# Minibinder swaps against a Flavobacteriales T9SS protein

The target was the T9SS C-terminal target domain-containing protein from Flavobacteriales, possibly just one domain of it.

Target sequence: MKKICFFLLAQISIFTWAQKVDTLSLATEKIRSINLPDTLREISALEFDDRSTETQPLFWGLNDSQNKNEIYLFDGNNGKIVQTLILEGADNFDWEEITQDENFLYIGDFGNNLGSRQNLSIFMIEKKDIDPKKEIQKISYTTLSFYYPEQTSYQIKNRANNFDLEAFFAYNGKLHLFTKEWESLQTTHYTIDPKITTKQAAKKIETFPINYLVTAAFISEHQETAGVYLLGYTKEGIAFLNWFTIPENSEKFFSADRIISLPLGFVVDWGQLEGVSVNPQRKEICVSGEEINYKGLSAKQQMHCFPAEIVIK

Starting minibinder: SEFSERFMRKLRELKRQFPGDERVRKMVEKFEKAFEESSTEEERERVAFLFNGWEQYVRFRDRQRRRRRRR

Structure prediction before any mutation:
């Protein structure tokens, strides 16, 4: 008998394409951790340095507000400081991040927990002026100034505003900022042009419902580590890493073809994570955590590295 | 107090649900100590708030491990 083959019609659904964020997990056996010296107790930034070799990775680190006006190059195997740059005449008002392009190191003095700053700035150091033979070097810099046109009030709202900033990177001739939004728990992507020497309006590009406080960002264009990396933690102290594919002809990173969320864990196990960088030579993601000590819930300042392949699938 | 009793019960329950997990045991002990050393209700509430976040992570990690063990 015939029959059944003609009675099933698939319903045609209208596709609403929405971005899917895939959540992965990190096996703790794959994490390599090193202690950082007391000099970096409040480490707020991490940046892989071009002088690195596969056997001696080197990273720039810095401390946040009211620390010295210094950045430190350290050995990624053991935390030893190998060079200190002193930014001659600068104040560390609230340094939060370091990034680079081919010719410059950039240091973000733009922490804004109070939401009242009108002096947001970025220091630019010419890489050619860095002398690798000096363990301690005073170095000159230039300063970029910027503001958010969307910020209409500068009344103090300590950790209750959306214009705090701890994350940026250089990419394709621009600096890309990712806000630490205490109130909305989104992140807003802004750009500034480092060739503009007058105070400039940061250009709003896009927002993303990141659902944590963004504390660091990094971009890698190397094939086996390629992507945009965002790092931060929830108010409850759970750290996350997000990875985004890089779009081919767009600066809208949040429209990425693929987005990964990687819960890292509790900040007491990791430190207060505020730095992220990629080591393309070892194909590792490295995050740095500053010291935490609250009633015996403690972590030392450390750098933690794990294989980039965990997130790049 | 009622709040303190509920918190201590949550600590014991988490240890019970993850027997032999040394990291869970050690962290529960740290939270218990931090709670007992707190001298204000605000401090106790902060310890409990941090514990709730850490508990959510522990349960997330357990769910991910179970998914990887399926046949």
């Amino acid at each position: 008998m015939k029959k059944i083959c003609f009675f099933l019609l698939a319903q045609i659904s209208i596709f609403t394409w929405a971005q899917k964020v895939d959540t992965l997990s990190l096996a703790t056996e794959k994490i390599r951790s090193i202690n950082l010296p007391d000099t970096l107790r409040e480490i707020s930034a991490l940046e892989f340095d071009d002088r690195s070799t596969e056997t001696q990775p080197l990273f720039w680190g810095l401390n946040d507000s009211q620390n010295k006006n210094e950045i430190y190059l350290f050995d990624g195997n053991n935390g030893k400081i190998v060079q200190t740059l002193i930014l001659e005449g600068a104040d560390n008002f609230d340094w939060e991040e370091i990034t680079q392009d081919e010719n410059f190191l950039y240091i973000g003095d733009f922490g804004n927990n109070l939401g009242s700053r009108q002096n947001l700035s970025i220091f630019m150091i010419e890489k050619k002026d860095i002398d690798p033979k000096k363990e301690i070097q005073k170095i000159s810099y230039t300063t970029l100034s910027f503001y958010y046109p969307e910020q209409t009030s500068y009344q103090i709202k300590n950790r209750a505003n959306n214009f705090d900033l701890e994350a940026f990177f250089a990419y394709n001739g621009k600096l890309h900022l990712f806000t630490k939004e205490w109130e909305s728990l989104q992140t807003t992507h802004y750009t500034i042009d480092p060739k503009i020497t007058t105070k400039q309006a940061a250009k709003k590009i896009e927002t993303f419902p990141i659902n944590y406080l963004v504390t660091a960002a990094f971009i890698s264009e190397h094939q086996e580590t390629a992507g945009v990396y965002l790092l931060g933690y929830t108010k409850e102290g759970i750290a996350f890493l997000n990875w985004f594919t890089i779009p081919e002809n767009s600066e809208k990173f949040f429209s990425a073809d693929r987005i990964i969320s990687l819960p890292l864990g509790f900040v007491v196990d990791w430190g207060q994570l505020e730095g992220v960088s990629v080591n393309p030579q070892r194909k590792e993601i490295c995050v740095s955590g500053e010291e935490i000590n609250y009633k015996g819930l403690s972590a030392k300042q450390q750098m933690h590295c794990f294989p980039a392949e965990i997130v790049i699938k | 107090s009622e709040f303190s009793e509920r918190f201590m019960r949550k600590l014991r329950e988490l240890k019970r649900q993850f027997p032999g997990d040394e990291r869970v045991r050690k962290m529960v002990e740290k939270f218990e100590k931090a709670f007992e050393e707190s001298s204000t209700e605000e401090e106790r509430e902060r310890v409990a708030f941090l514990f709730n976040g850490w508990e959510q992570y522990v349960r997330f990690r357990d769910r991910q491990r179970r998914r990887r063990r399926r046949r």

All complexes described here were modeled, so the structures and binding outcomes are predictions rather than measurements.

## Trial 1: R46L+R68M

This pair was predicted to be roughly neutral, and the starting design remained the parent sequence. In the binder's third helix, leucine at 46 packed against target Y294 as arginine had, suggesting that a nonpolar chain could serve for that contact. Methionine at 68 gave up a hydrogen bond to target S25 and only grazed that residue, with no evident net cost.

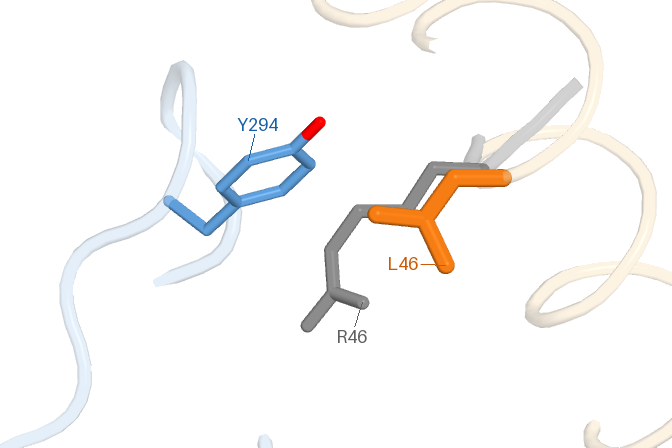
R46L beside target Y294, with the old side chain in gray, the new one in orange and target residues in blue. Throughout, dashed lines are the polar contacts of just the one model drawn; only those that persist from model to model count as bonds in the text.

## Trial 2: F31A+L50G+W54A

These swaps were predicted to impair binding severely and were discarded. Binder F31, in the second helix, and L50 and W54, in the third, had all rested on target F266, with F31 also reaching target L297 and L50 reaching target Y294. The variant could not be placed reliably on the target. Removing so much hydrophobic surface probably dismantled the contact, though the individual losses could not be separated.

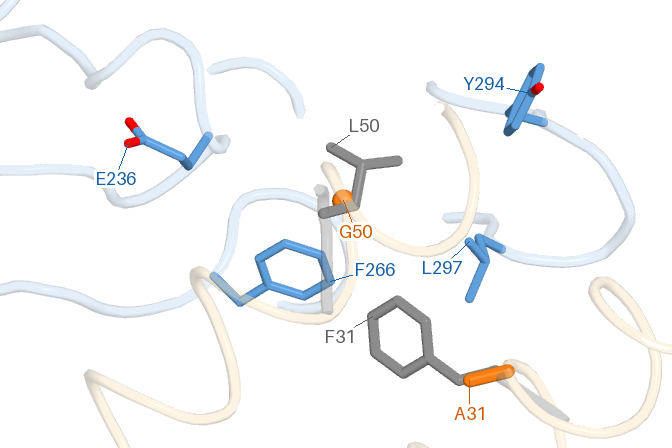
L50G and F31A near target E236, F266, Y294 and L297, with the variant overlaid on the earlier pose.

## Trial 3: W54Y

On its own, W54Y was predicted to leave binding about unchanged, so the parent sequence stayed. Tyrosine packed on target F266 just as tryptophan had. A single aromatic ring was apparently enough there.

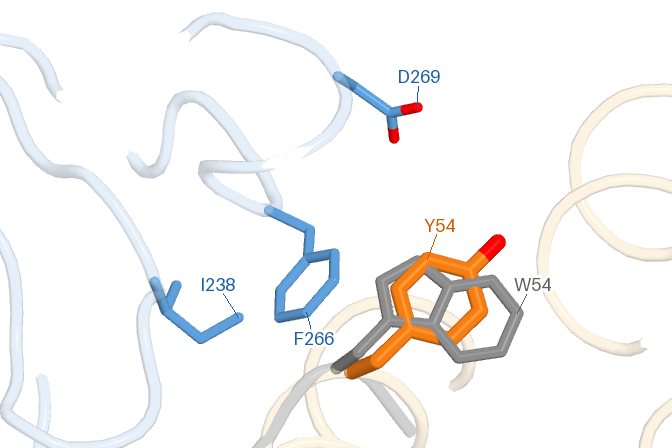
W54Y near target I238, F266 and D269, with the old binder overlaid on the new pose.

## Trial 4: S38I+L50R

The combination was predicted to be strongly deleterious and was dropped. Binder S38, in a loop, had only brushed target K295, whereas L50 had lain against target F266 and Y294. No dependable pose emerged. Forcing a long, charged arginine into that hydrophobic contact was the likelier problem, but S38I could have contributed.

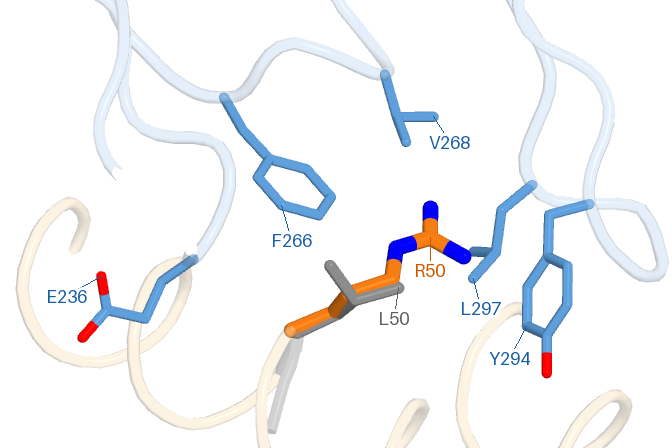
L50R near target E236, F266, V268, Y294 and L297, with the variant superimposed on the earlier pose.

## Trial 5: Y57W

Y57W was predicted to improve binding and entered the parent sequence. The third-helix tyrosine had packed on target strand residues I238, P263, L264 and G265 and formed a hydrogen bond to the L264 backbone. Tryptophan lost that bond but kept the packing and extended it to target F266. Nonpolar coverage of this patch seemed to matter more than the hydrogen bond.

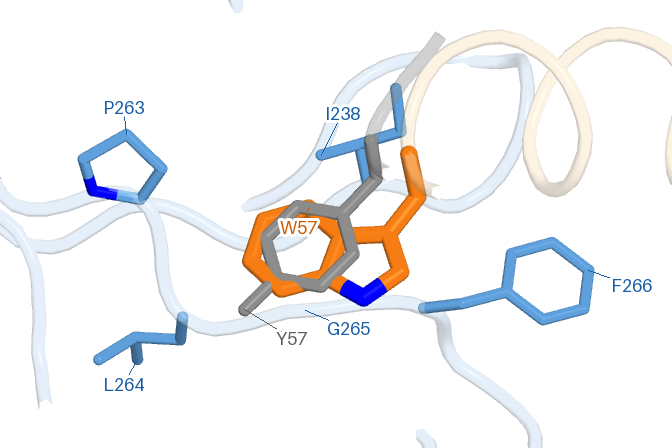
Y57W with target I238, P263, L264, G265 and F266.

## Trial 6: R46H+F49Y

Together these were predicted to impair binding, and neither was kept. Histidine at 46 still packed on target Y294. Tyrosine at 49, also in the third helix, retained phenylalanine's contacts with target loop residues K235 and E236 and added a hydrogen bond to E236. The contacts did not explain the decline.

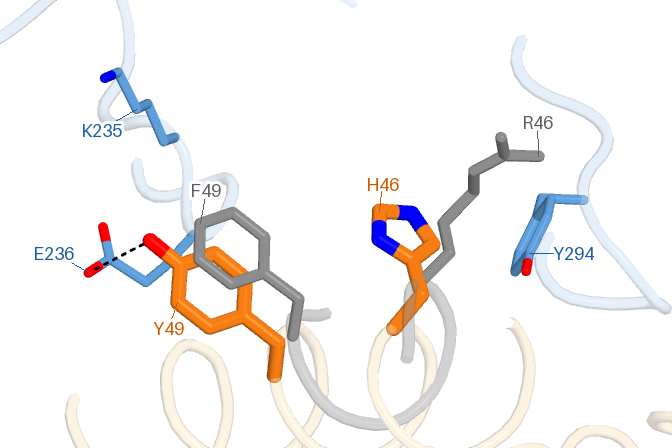
F49Y and R46H beside target K235, E236 and Y294.

## Trial 7: A34S

Serine at 34 was predicted to be deleterious, so alanine stayed. In the second helix, A34 had packed on target K295. Serine kept that contact, touched target L297 and formed a hydrogen bond to the K295 backbone. The bond may not have repaid the cost of taking a hydroxyl out of water, and serine also favors helices less than alanine does.

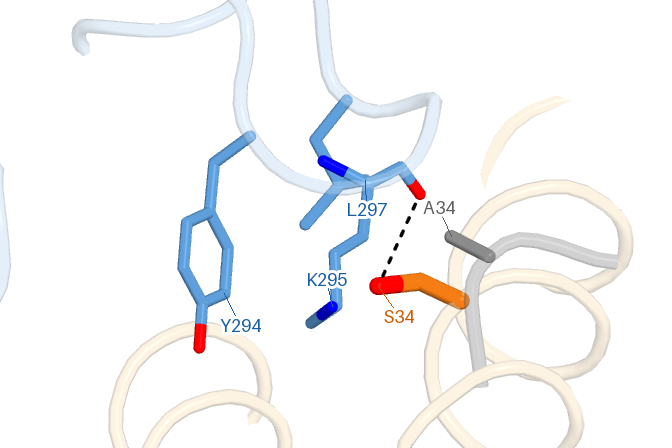
A34S near target Y294, K295 and L297.

## Trial 8: Q56G

Q56G was predicted to impair binding and was not carried forward. The third-helix glutamine had packed on target I238, while glycine made no consistent contact with the target. Both the lost packing and glycine's tendency to loosen a helix were plausible causes.

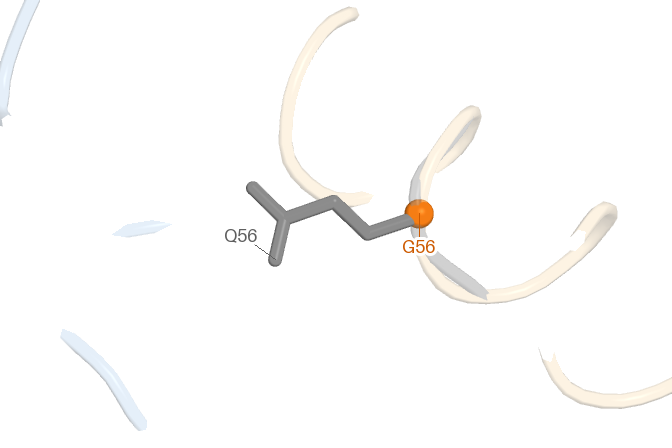
Q56G, with the old binder overlaid on the new pose and no target residue close enough to be drawn.

## Trial 9: K30R+R46S+Q56F

This set was predicted to be deleterious, leaving the parent sequence unchanged. Binder K30, in the second helix, had skimmed target G296 and L297, and arginine formed a hydrogen bond to the G296 backbone. Serine at 46 still contacted target Y294, but phenylalanine at 56 made only marginal contact with target I238. Weaker packing on I238 would fit the Q56G result, though no swap here was isolated.

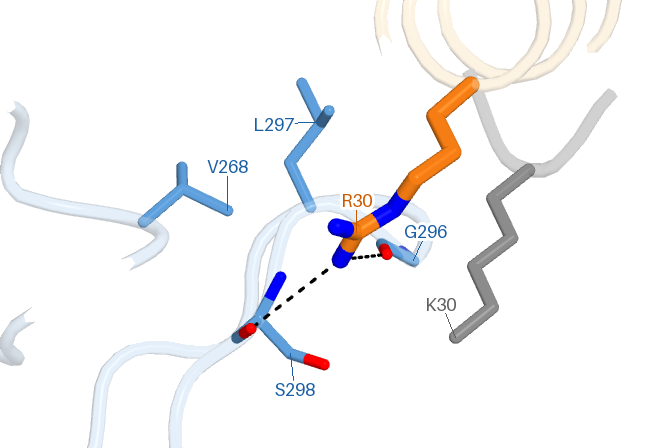
K30R near target V268, G296, L297 and S298.

## Trial 10: W54Y+F60W

These swaps were predicted to be beneficial, and both joined the parent sequence. Position 54 stayed on target F266. Farther along the third helix, F60 had packed on target P263, and tryptophan's larger ring system reached target S25 as well. Since W54Y alone had been about neutral, F60W probably supplied the gain, although that earlier trial had a different residue at 57.

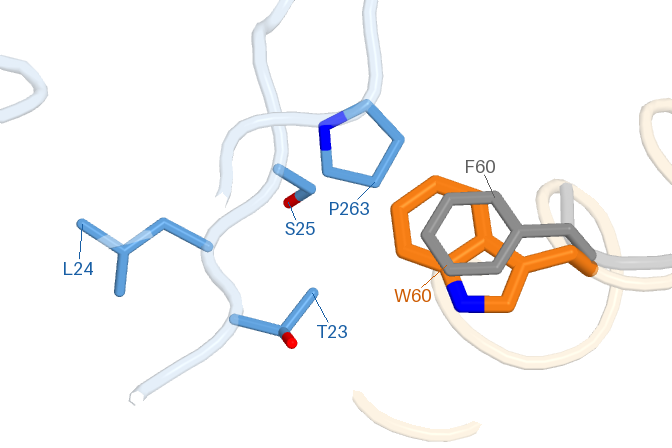
F60W beside target T23, L24, S25 and P263.

## Trial 11: F31L+W57F+R59L

The trio was predicted to improve binding and became the new parent sequence. Leucine at 31 kept the contact with target L297 but no longer reached target F266, which binder L50 now packed against. Phenylalanine at 57 covered target I238, P263, L264 and G265 as tryptophan had. Third-helix position 59 had no stable target contact before or after, and binder R23 lost a salt bridge to target D269.

Smaller hydrophobic side chains may have let the helices settle better around F266, but no single swap could be credited.

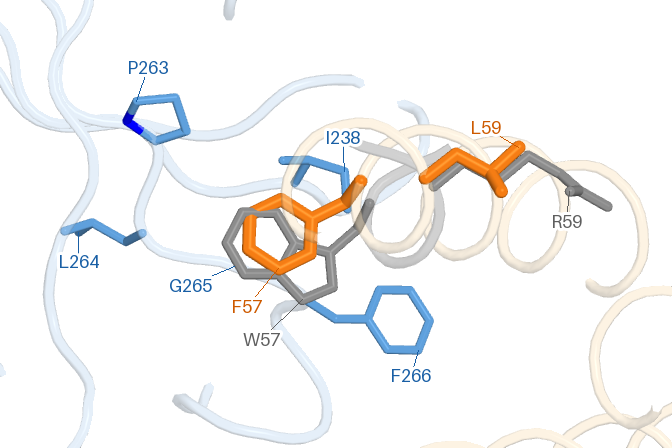
W57F and R59L, shown with target I238, P263, L264, G265 and F266.

## Trial 12: L31A+L50F

This pair was predicted to impair binding greatly and was rejected. Binder L31 had packed on target L297 and L50 on target F266, and the variant had no trustworthy pose. Alanine may have left a gap while the rigid phenylalanine crowded its neighbors. If so, moving bulk from one helix to the other did not preserve the fit.

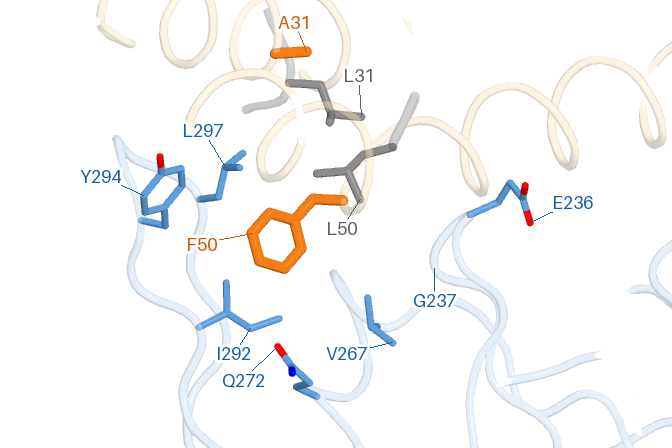
L50F and L31A, shown with target E236, G237, V267, Q272, I292, Y294 and L297.

## Trial 13: E37K+F49S

Both swaps were carried forward, as the pair was predicted to be beneficial. In the second helix, E37 had hardly met target K295, whereas lysine packed against it, presumably through its hydrocarbon stem given the like charges. Serine at 49 largely gave up phenylalanine's packing on target K235 and E236. An aromatic ring there was apparently dispensable, though either swap might have produced the gain.

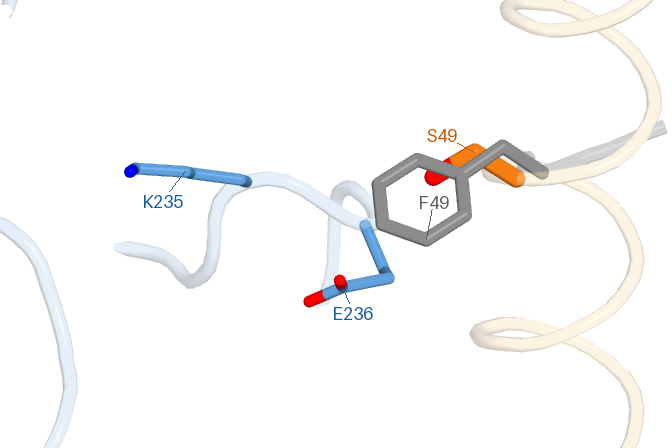
F49S beside target K235 and E236.

## Trial 14: A34F+F57Y

The prediction for this pair was deleterious, and the parent sequence was retained. Phenylalanine at 34 added target Y294 to alanine's contacts with target K295 and L297. Tyrosine at 57 regained the hydrogen bond to the target L264 backbone but lost the packing on target P263. Crowding at 34 or a poorer fit at 57 could have been responsible.

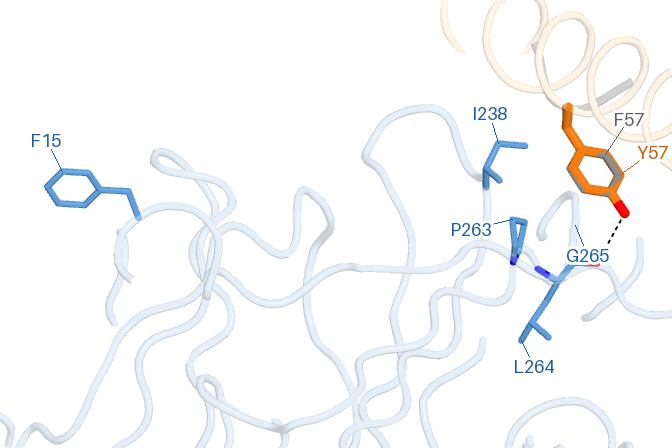
F57Y, shown with target F15, I238, P263, L264 and G265.

## The best design

The design from trial 13 was the best overall. It had a confidently modeled interface and was predicted to bind far better than the start, from which it differed by F31L+E37K+F49S+W54Y+Y57F+R59L+F60W.

Final sequence: SEFSERFMRKLRELKRQFPGDERVRKMVEKLEKAFEKSSTEEERERVASLFNGYEQFVLWRDRQRRRRRRR

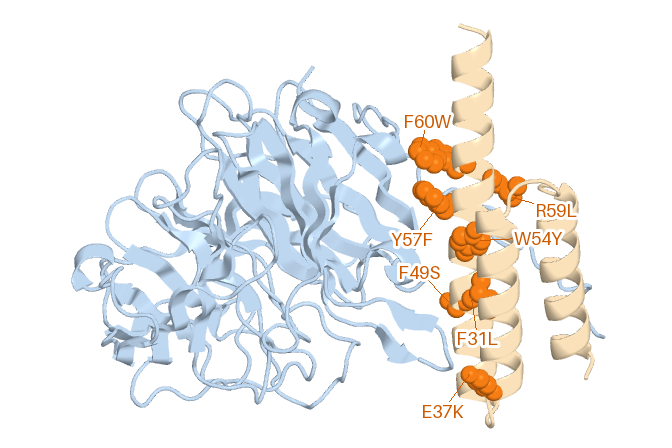
The final complex, with the target in pale blue, the binder in pale orange and side chains that differ from the start as orange spheres.

## What the predictions favored

The predictions favored a hydrophobic face spanning the binder's second and third helices. Binder M27, L50 and Y54 covered target F266, while binder L31 and A34 met target L297. Position 54 accepted tryptophan or tyrosine, and 31 accepted phenylalanine or leucine. Along the target's P263–G265 stretch, the models favored phenylalanine or tryptophan over tyrosine at binder 57, and probably tryptophan at 60, which reached target T23, S25 and P263.

At the polar edge, binder E43 formed a salt bridge with target K295 and binder K37 packed against the same residue. Binder R46 lay on target Y294 and bonded to the target K235 backbone, although the first two of these binder residues were never tested alone and leucine had seemed tolerable at 46. A small serine sufficed at 49.

The predictions argued most strongly against replacing L50 or shrinking 31 to alanine, with the caveat that those swaps always came with others. They also favored keeping A34 and Q56. Extra hydrogen bonds were a poor guide, since those gained at binder 30, 34, 49 and 57 all appeared in variants predicted to bind less well than their parent sequence.